Substitutions in a minibinder against a MarR family regulator

The target was a DNA-binding MarR family transcriptional regulator.

Target sequence: MDEAERRLRDLERELTLLSRHFVASRGPRIGQSLERSAYVLLTRLEDGGPLTLKELAHTFHVDVSTINRQVSPMLRNGLVERIPDPDGGMARKYRPTASGLERLKADREISLEGTTRLIEATGWADGTADRFVALLVELNAGIEQLEGLNGTRGR

Starting binder sequence: SEEEDKAKRQGLKEVLVDFIIEHADGKDVTADEIMEALDEADDEDVSLDESQAKIGLAALDFMEKHGFSPLDALLLAFNVLNFLLFNN

Structure prediction before any mutation:
């Protein structure tokens, strides 16, 4: 078996294992206060600025009613607020409140501690984690390119 | 409630059947075959989270058995995560 073939078989095996870990891993994040959907929605709004429910639905590939079910409790709990579209559009936009950002920051610290424990579990030498991150960036870009070529994402 | 949990398990199965069929190009698989495999994995005697994990793993098992690529498997895993994120 030549070396190139061995590398491809090893890659296929590791991607399969990684996929299984993603599917199987659903435990609660100990110490975090936000629901998972709230964490993700607040992160997107922090990074991308105010968005409508339709824009959020497009971002996460779900229908608008699904996003509304998740955003409504966030409004009631004071994590996000509705604002007029600063660009003059008809639909209201949502943005994090100061309280929402404060809870997001706290939960992000816990998430980063988990990532640290994962890296420590690998036993990697110094610098290996940096190289791994660089490779993940390239892999993510490649996956996004393939998804765009397939046209299955819709928009 | 038990009725809500049943609907969430069924919704996940439907999303995964649709995904597998969409990526089955040229493979000899049917929606009924896929759903049967997922129904077998659906375990009402465990927590919702555990049953949904079993359903997702059954979908991955089905794809592996029928020669789907590791990229398809990774994308399926993202579909499971996305469904759970917004529907649980």
């Amino acid at each position: 078996m030549d070396e190139a073939e061995r590398r491809l078989r090893d890659l296929e095996r590791e991607l399969t294992l990684l996929s299984r870990h993603f599917v199987a891993s659903r435990g609660p994040r100990i110490g975090q206060s936000l629901e998972r959907s709230a964490y993700v929605l607040l992160t997107r709004l922090e990074d991308g600025g105010p968005l409508t429910l339709k824009e959020l639905a497009h971002t996460f590939h779900v229908d608008v009613s699904t996003i509304n079910r998740q955003v409504s409790p966030m409004l009631r709990n004071g994590l996000v607020e509705r604002i007029p579209d600063p660009d003059g559009g008809m639909a209201r936009k949502y943005r994090p409140t100061a309280s929402g950002l404060e809870r997001l920051k706290a939960d992000r610290e816990i998430s980063l501690e988990g990532t640290t424990r994962l890296i420590e579990a690998t036993g990697w030498a110094d610098g290996t984690a940096d190289r791994f991150v660089a490779l993940l960036v390239e892999l993510n870009a490649g996956i996004e390119q393939l998804e765009g070529l397939n046209g299955t994402r819709g928009r | 409630s038990e009725e809500e949990d049943k609907a969430k398990r069924q919704g996940l199965k439907e999303v995964l059947v649709d995904f597998i069929i969409e990526h089955a190009d040229g493979k000899d698989v049917t929606a009924d075959e896929i759903m049967e495999a997922l129904d077998e994995a659906d375990d009402e005697d465990v927590s919702l989270d555990e049953s949904q994990a079993k359903i997702g793993l059954a979908a991955l098992d089905f794809m592996e058995k029928h020669g789907f690529s590791p990229l398809d498997a990774l994308l399926l895993a993202f579909n499971v995560l996305n469904f759970l994120l917004f529907n649980n």

Every statement about binding rests on a prediction, and structures and outcomes alike were computed rather than measured.

The L57E/A77T mutant was predicted to bind the target less avidly than the starting design, which remained the baseline. Binder Leu57, in helix 3, had rested against target Arg20 and Val23, and binder Ala77, in helix 4, against target Ser19. The candidate could not be placed reliably on the target, so its contacts were unknown. A charge beside Val23 or a branched side chain crowding Ser19 might have been responsible.

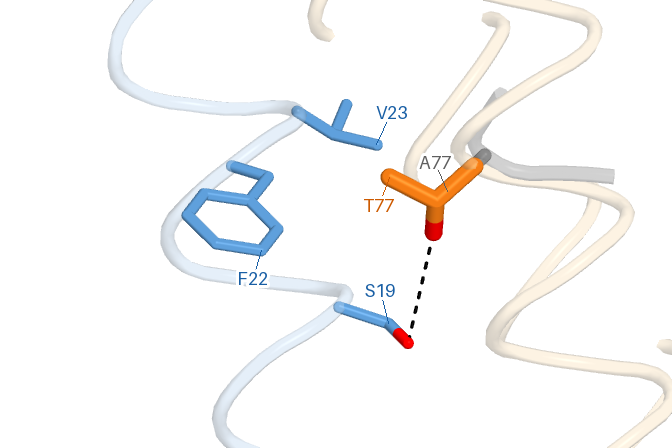
A77T is shown with target Ser19, Phe22 and Val23, the old side chain in gray, the new one in orange and the target's residues in blue. Dashes in these pictures mark polar contacts in a single prediction; a bond that most other predictions lack is treated as absent in the text.

Introduced into this binder, F86H/N87A was a predicted setback for binding and was dropped. In helix 4, Phe86 had nestled among target Ser37, Leu41, Phe60, Val62, Thr66 and Ile67, with a backbone hydrogen bond to Gln70, while binder Asn87 had hydrogen-bonded to target Arg69. No dependable complex emerged, but the smaller, more polar histidine plausibly suited that largely hydrophobic pocket less well.

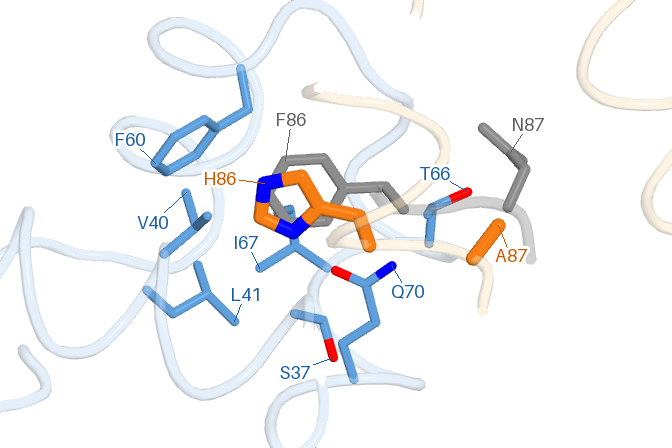
F86H/N87A is shown with target Ser37, Val40, Leu41, Phe60, Thr66, Ile67 and Gln70.

For L60K/L75K, the binding prediction was unfavorable, and both leucines stayed. Leu60 in binder helix 3 had covered target Ser19, Arg20 and Val23, and Leu75 in helix 4 had leaned on target Glu147. The candidate's position was uncertain. Lys60 might have been repelled by Arg20, and any attraction between Lys75 and Glu147 was apparently too little to rescue the pair.

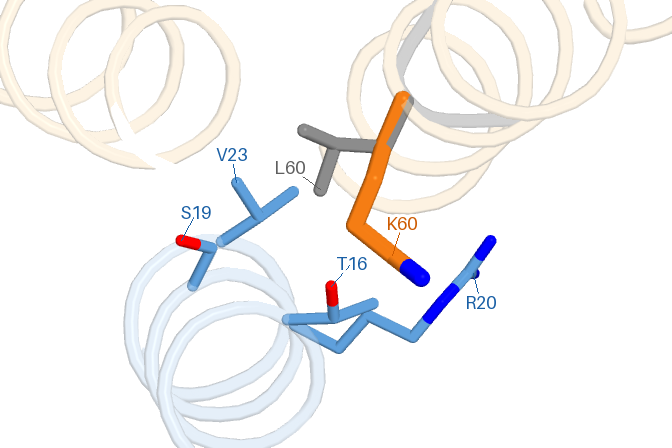
L60K is shown with target Thr16, Ser19, Arg20 and Val23, with the variant laid onto the earlier design's pose.

When introduced into this binder, E22L/D61E was predicted to impair binding, and it was set aside. Glu22 in helix 1 had only grazed target Thr152, whereas Asp61 in helix 3 had formed a salt bridge with target Arg20. Glutamate keeps the charge but adds a methylene group, which might have upset that pairing. Without a trustworthy model of the complex, an effect of binder Leu22 was also possible.

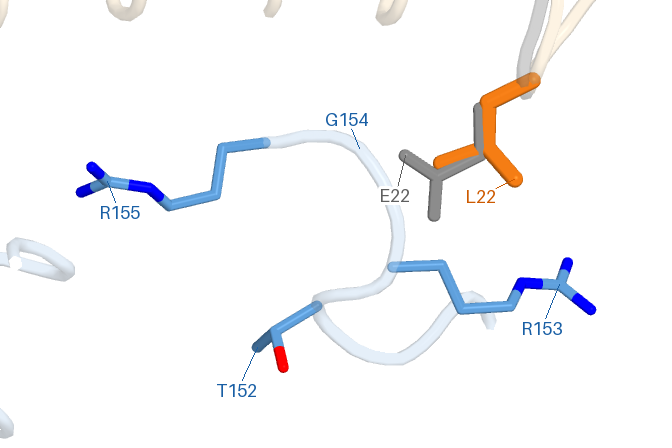
E22L is shown with target Thr152, Arg153, Gly154 and Arg155.

The P70N/L81W mutant was expected to bind less avidly than the baseline and was not kept. In binder helix 4, Pro70 had contacted target Glu12 and Leu15, and Leu81 had lain against target Phe22. The new contacts could not be established. A polar amide beside Leu15 or a bulky indole beside Phe22 could each have spoiled the fit.

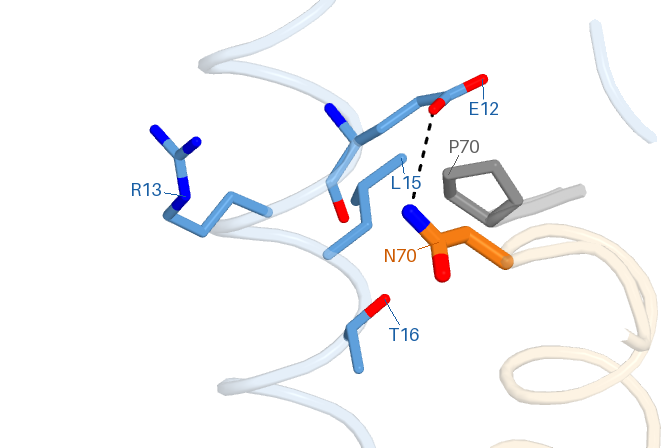
P70N is shown with target Glu12, Arg13, Leu15 and Thr16.

In this binder, Q52D/N87H was a setback for predicted binding, leaving the baseline unchanged. Gln52 in helix 3 had no consistent partner on the target, while Asn87 had its hydrogen bond to target Arg69. The candidate gave no reliable binding arrangement, and the old contacts alone did not explain the decline.

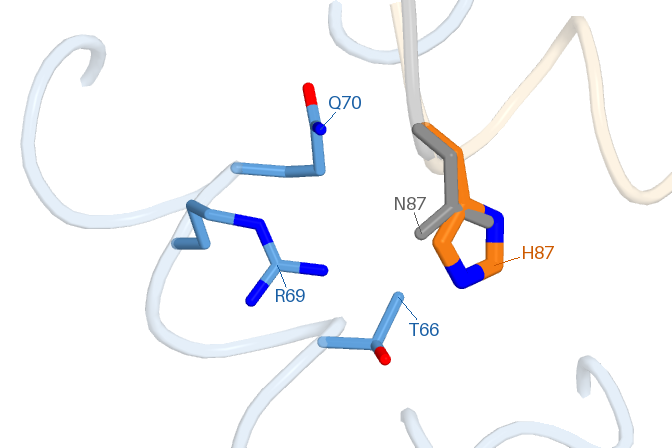
N87H is shown with target Thr66, Arg69 and Gln70.

The computed effect of Q52W/P70M on binding was unfavorable, and neither substitution was retained. Tryptophan replaced a binder residue with no lasting target contact, and methionine replaced the compact proline beside target Glu12 and Leu15. The complex remained unresolved. There may have been too little room at position 70 for a long side chain, although the tryptophan could also have contributed.

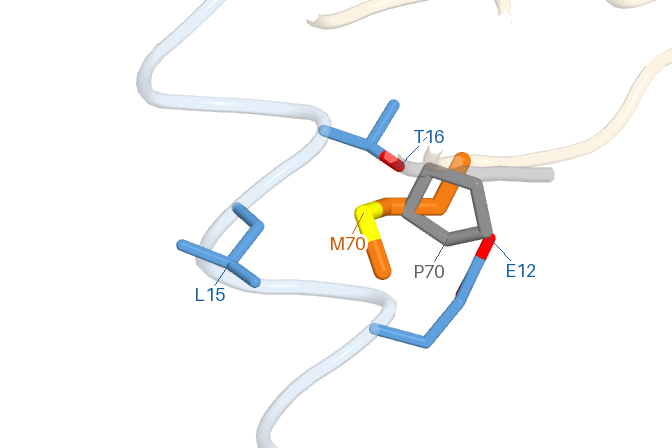
P70M is shown with target Glu12, Leu15 and Thr16.

When made in the baseline, L60V/D61S impaired predicted binding and was discarded. Both substitutions shortened helix 3 side chains that had met target Arg20, Leu60 through packing and Asp61 through a salt bridge. No clear placement was obtained. Serine cannot supply the negative charge, and valine might have fallen short of the surface that leucine covered, which included target Ser19 and Val23.

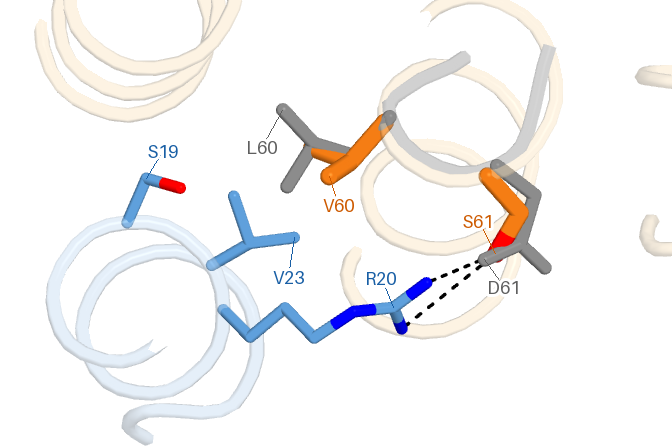
L60V/D61S is shown with target Ser19, Arg20 and Val23.

The L85Y/F86M mutant was predicted to hold the target less tightly than the baseline and went no further. Binder Leu85 had sat against target Arg36, Ser37 and Val40, next to the pocket occupied by binder Phe86. The modelled complex was too uncertain to interpret. Tyrosine may have been too large for the first site, or flexible methionine a poor replacement for a flat ring in the second.

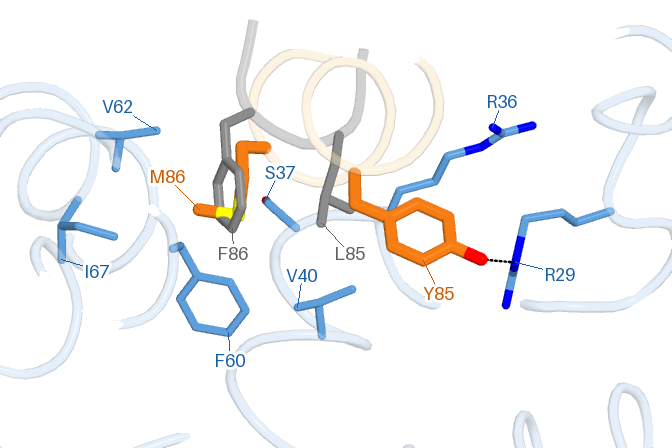
L85Y/F86M is shown with target Arg29, Arg36, Ser37, Val40, Phe60, Val62 and Ile67.

Introduced on its own, G56W was a predicted setback for binding, so the glycine stayed. Gly56 in binder helix 3 had just brushed target Val23. With tryptophan there, the binder had no well-defined position on the target. The large ring probably did not fit, suggesting that a light contact need not mean there is space to fill.

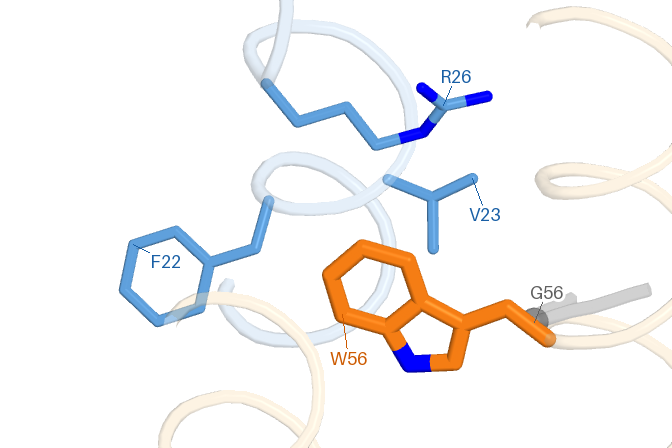
G56W is shown with target Phe22, Val23 and Arg26.

For L81Q/F86L, the predicted effect on binding was unfavorable, and the baseline stood. Binder Leu81 had offered a hydrophobic surface to target Phe22, and binder Phe86 had filled the pocket around target Leu41, Phe60 and Ile67. No new contacts could be assigned with confidence. Either the polarity of glutamine or the smaller size of leucine could have weakened the packing along helix 4.

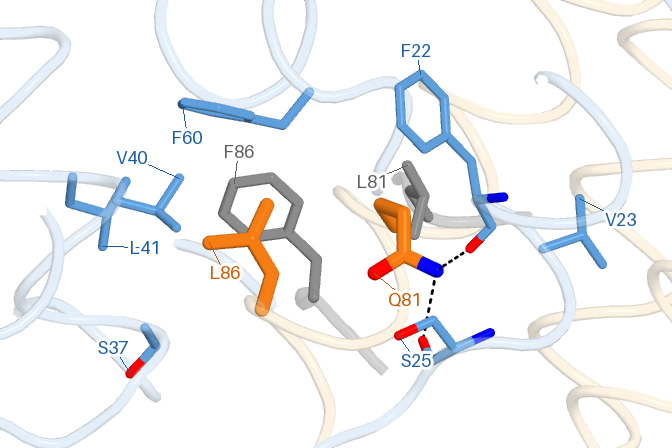
L81Q/F86L is shown with target Phe22, Val23, Ser25, Ser37, Val40, Leu41 and Phe60.

When introduced into this binder, P70A/N87Y greatly improved predicted binding, and the candidate became the baseline. Ala70 kept proline's contacts with target Glu12 and Leu15 and added a backbone hydrogen bond to Glu12, plausibly because alanine has the amide hydrogen that proline lacks. Tyr87 gave up the hydrogen bond to target Arg69 and lay against target Val62 and Thr66, while binder Phe86 lost its own contact with Thr66. The new backbone bond, the aromatic packing or both could have produced the gain.

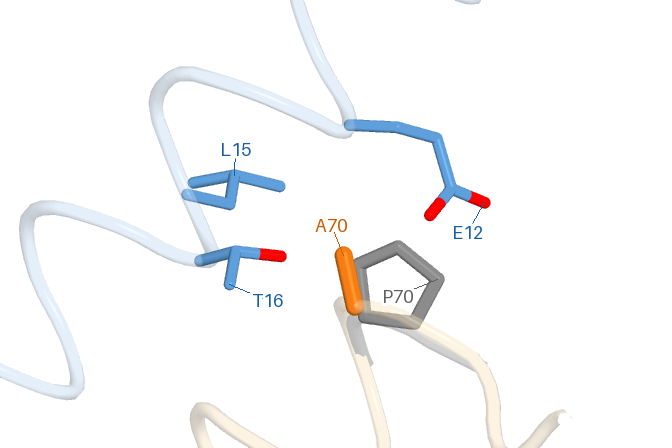
P70A is shown with target Glu12, Leu15 and Thr16.

The N79R/L85I mutant was expected to bind more avidly than the baseline, and both substitutions were carried forward. In helix 4, Asn79 had lacked a regular target partner, whereas the longer Arg79 reached His61 in a target loop, resting against it and forming a hydrogen bond. Leu85 had touched target Arg36 and Val40 in this baseline, and Ile85 also met Ser37.

Elsewhere, binder Glu64 gained a salt bridge to target Arg20, binder Phe86 reached target Val40, and binder Tyr87 hydrogen-bonded to the backbone of target Asp63. This suggested a snugger fit across the interface, though neither substitution could be credited alone.

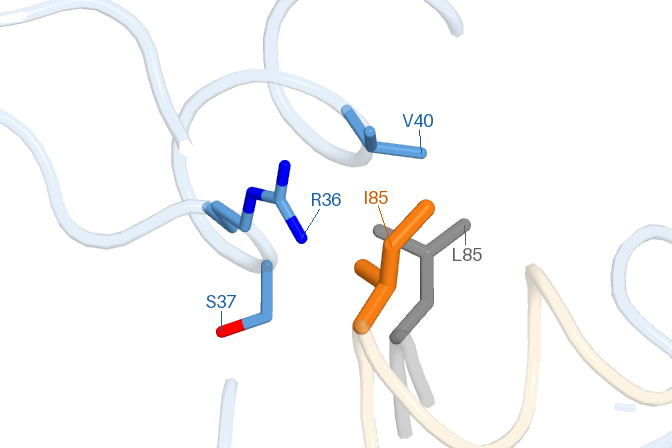
L85I is shown with target Arg36, Ser37 and Val40.

Introduced into this binder, F78Q was an improvement for predicted binding and joined the baseline. Phe78 in helix 4 had pressed against target Phe22, while Gln78 only skimmed target His61. Binder Leu81 regained contact with Phe22 as binder Leu74 lost it, and binder Glu50 no longer touched target Arg26. These contacts did not readily explain the gain, although removing the ring may have let the helix settle more comfortably beside Phe22.

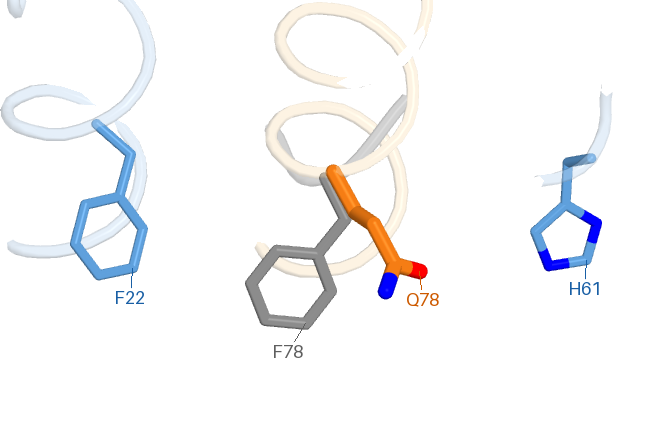
F78Q is shown with target Phe22 and His61.

For A70Y/A77D, the binding prediction was strongly unfavorable, and the pair was rejected. Binder Tyr70 still touched target Glu12 but lost alanine's contact with Leu15, and binder Asp77 remained against target Ser19. Binder Leu71 came away from target Ile143, and binder Leu74 lost its backbone hydrogen bond to Ser19. A bulky ring at 70, a partly buried charge at 77 or both may have pushed this stretch of helix 4 off the target.

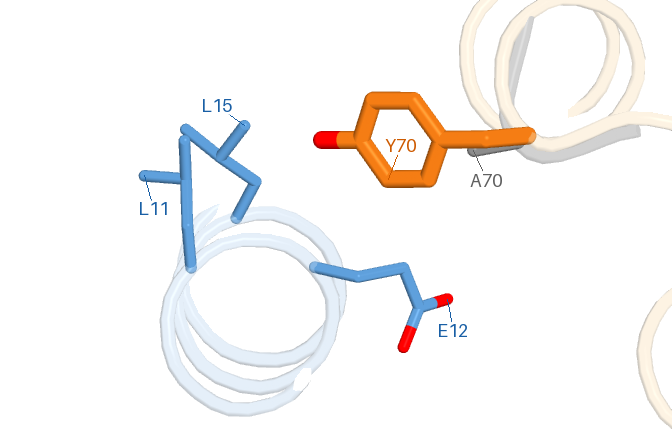
A70Y is shown with target Leu11, Glu12 and Leu15, with the old binder laid onto the new pose.

The best design in the series carried P70A/F78Q/N79R/L85I/N87Y. It ranked far above the start in predicted binding, and its interface was modelled with confidence.

Final binder sequence: SEEEDKAKRQGLKEVLVDFIIEHADGKDVTADEIMEALDEADDEDVSLDESQAKIGLAALDFMEKHGFSALDALLLAQRVLNFLIFYN

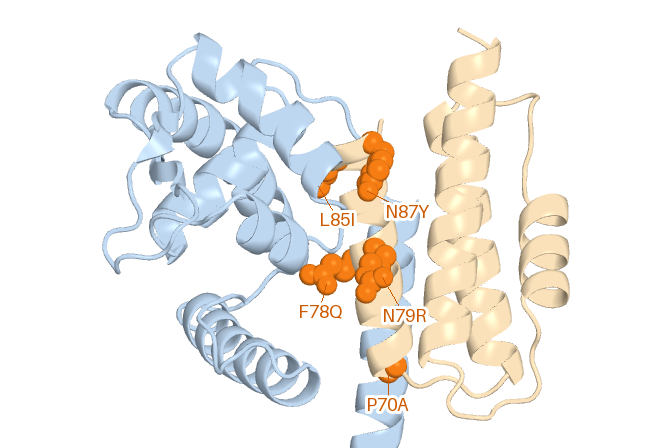
The whole final complex is shown with the target in pale blue, the binder in pale orange and the side chains that differ from the start as orange spheres.

Overall, the predictions favored a binder whose helix 4 carried most of the interface. Small residues suited its first part, with Ala70 against target Glu12 and Leu15 and Ala77 against target Ser19, which also bonded to the binder backbone at 73 and 74. Hydrophobic side chains supplied much of the packing: Leu71 on target Ile143 and Leu146, Leu81 on target Phe22, Ile85 on target Arg36, Ser37 and Val40, and Phe86 in the pocket around target Leu41, Phe60 and Ile67. The target loop from His61 to Asp63 was met by binder Arg79 and Tyr87, both able to pack and hydrogen-bond, and glutamine was preferred to phenylalanine at 78. On helix 3, the favored design kept Leu57 and Leu60 over target Arg20 and Val23, with the binder's acidic Asp61 and Glu64 paired to that arginine.

The predictions disfavored tryptophan at binder position 56. They also went against candidates that made interface leucines charged or polar, replaced Phe86 or Asp61, or put larger side chains at 70 or 77, though each of those lessons came from paired substitutions and was less certain for any single position.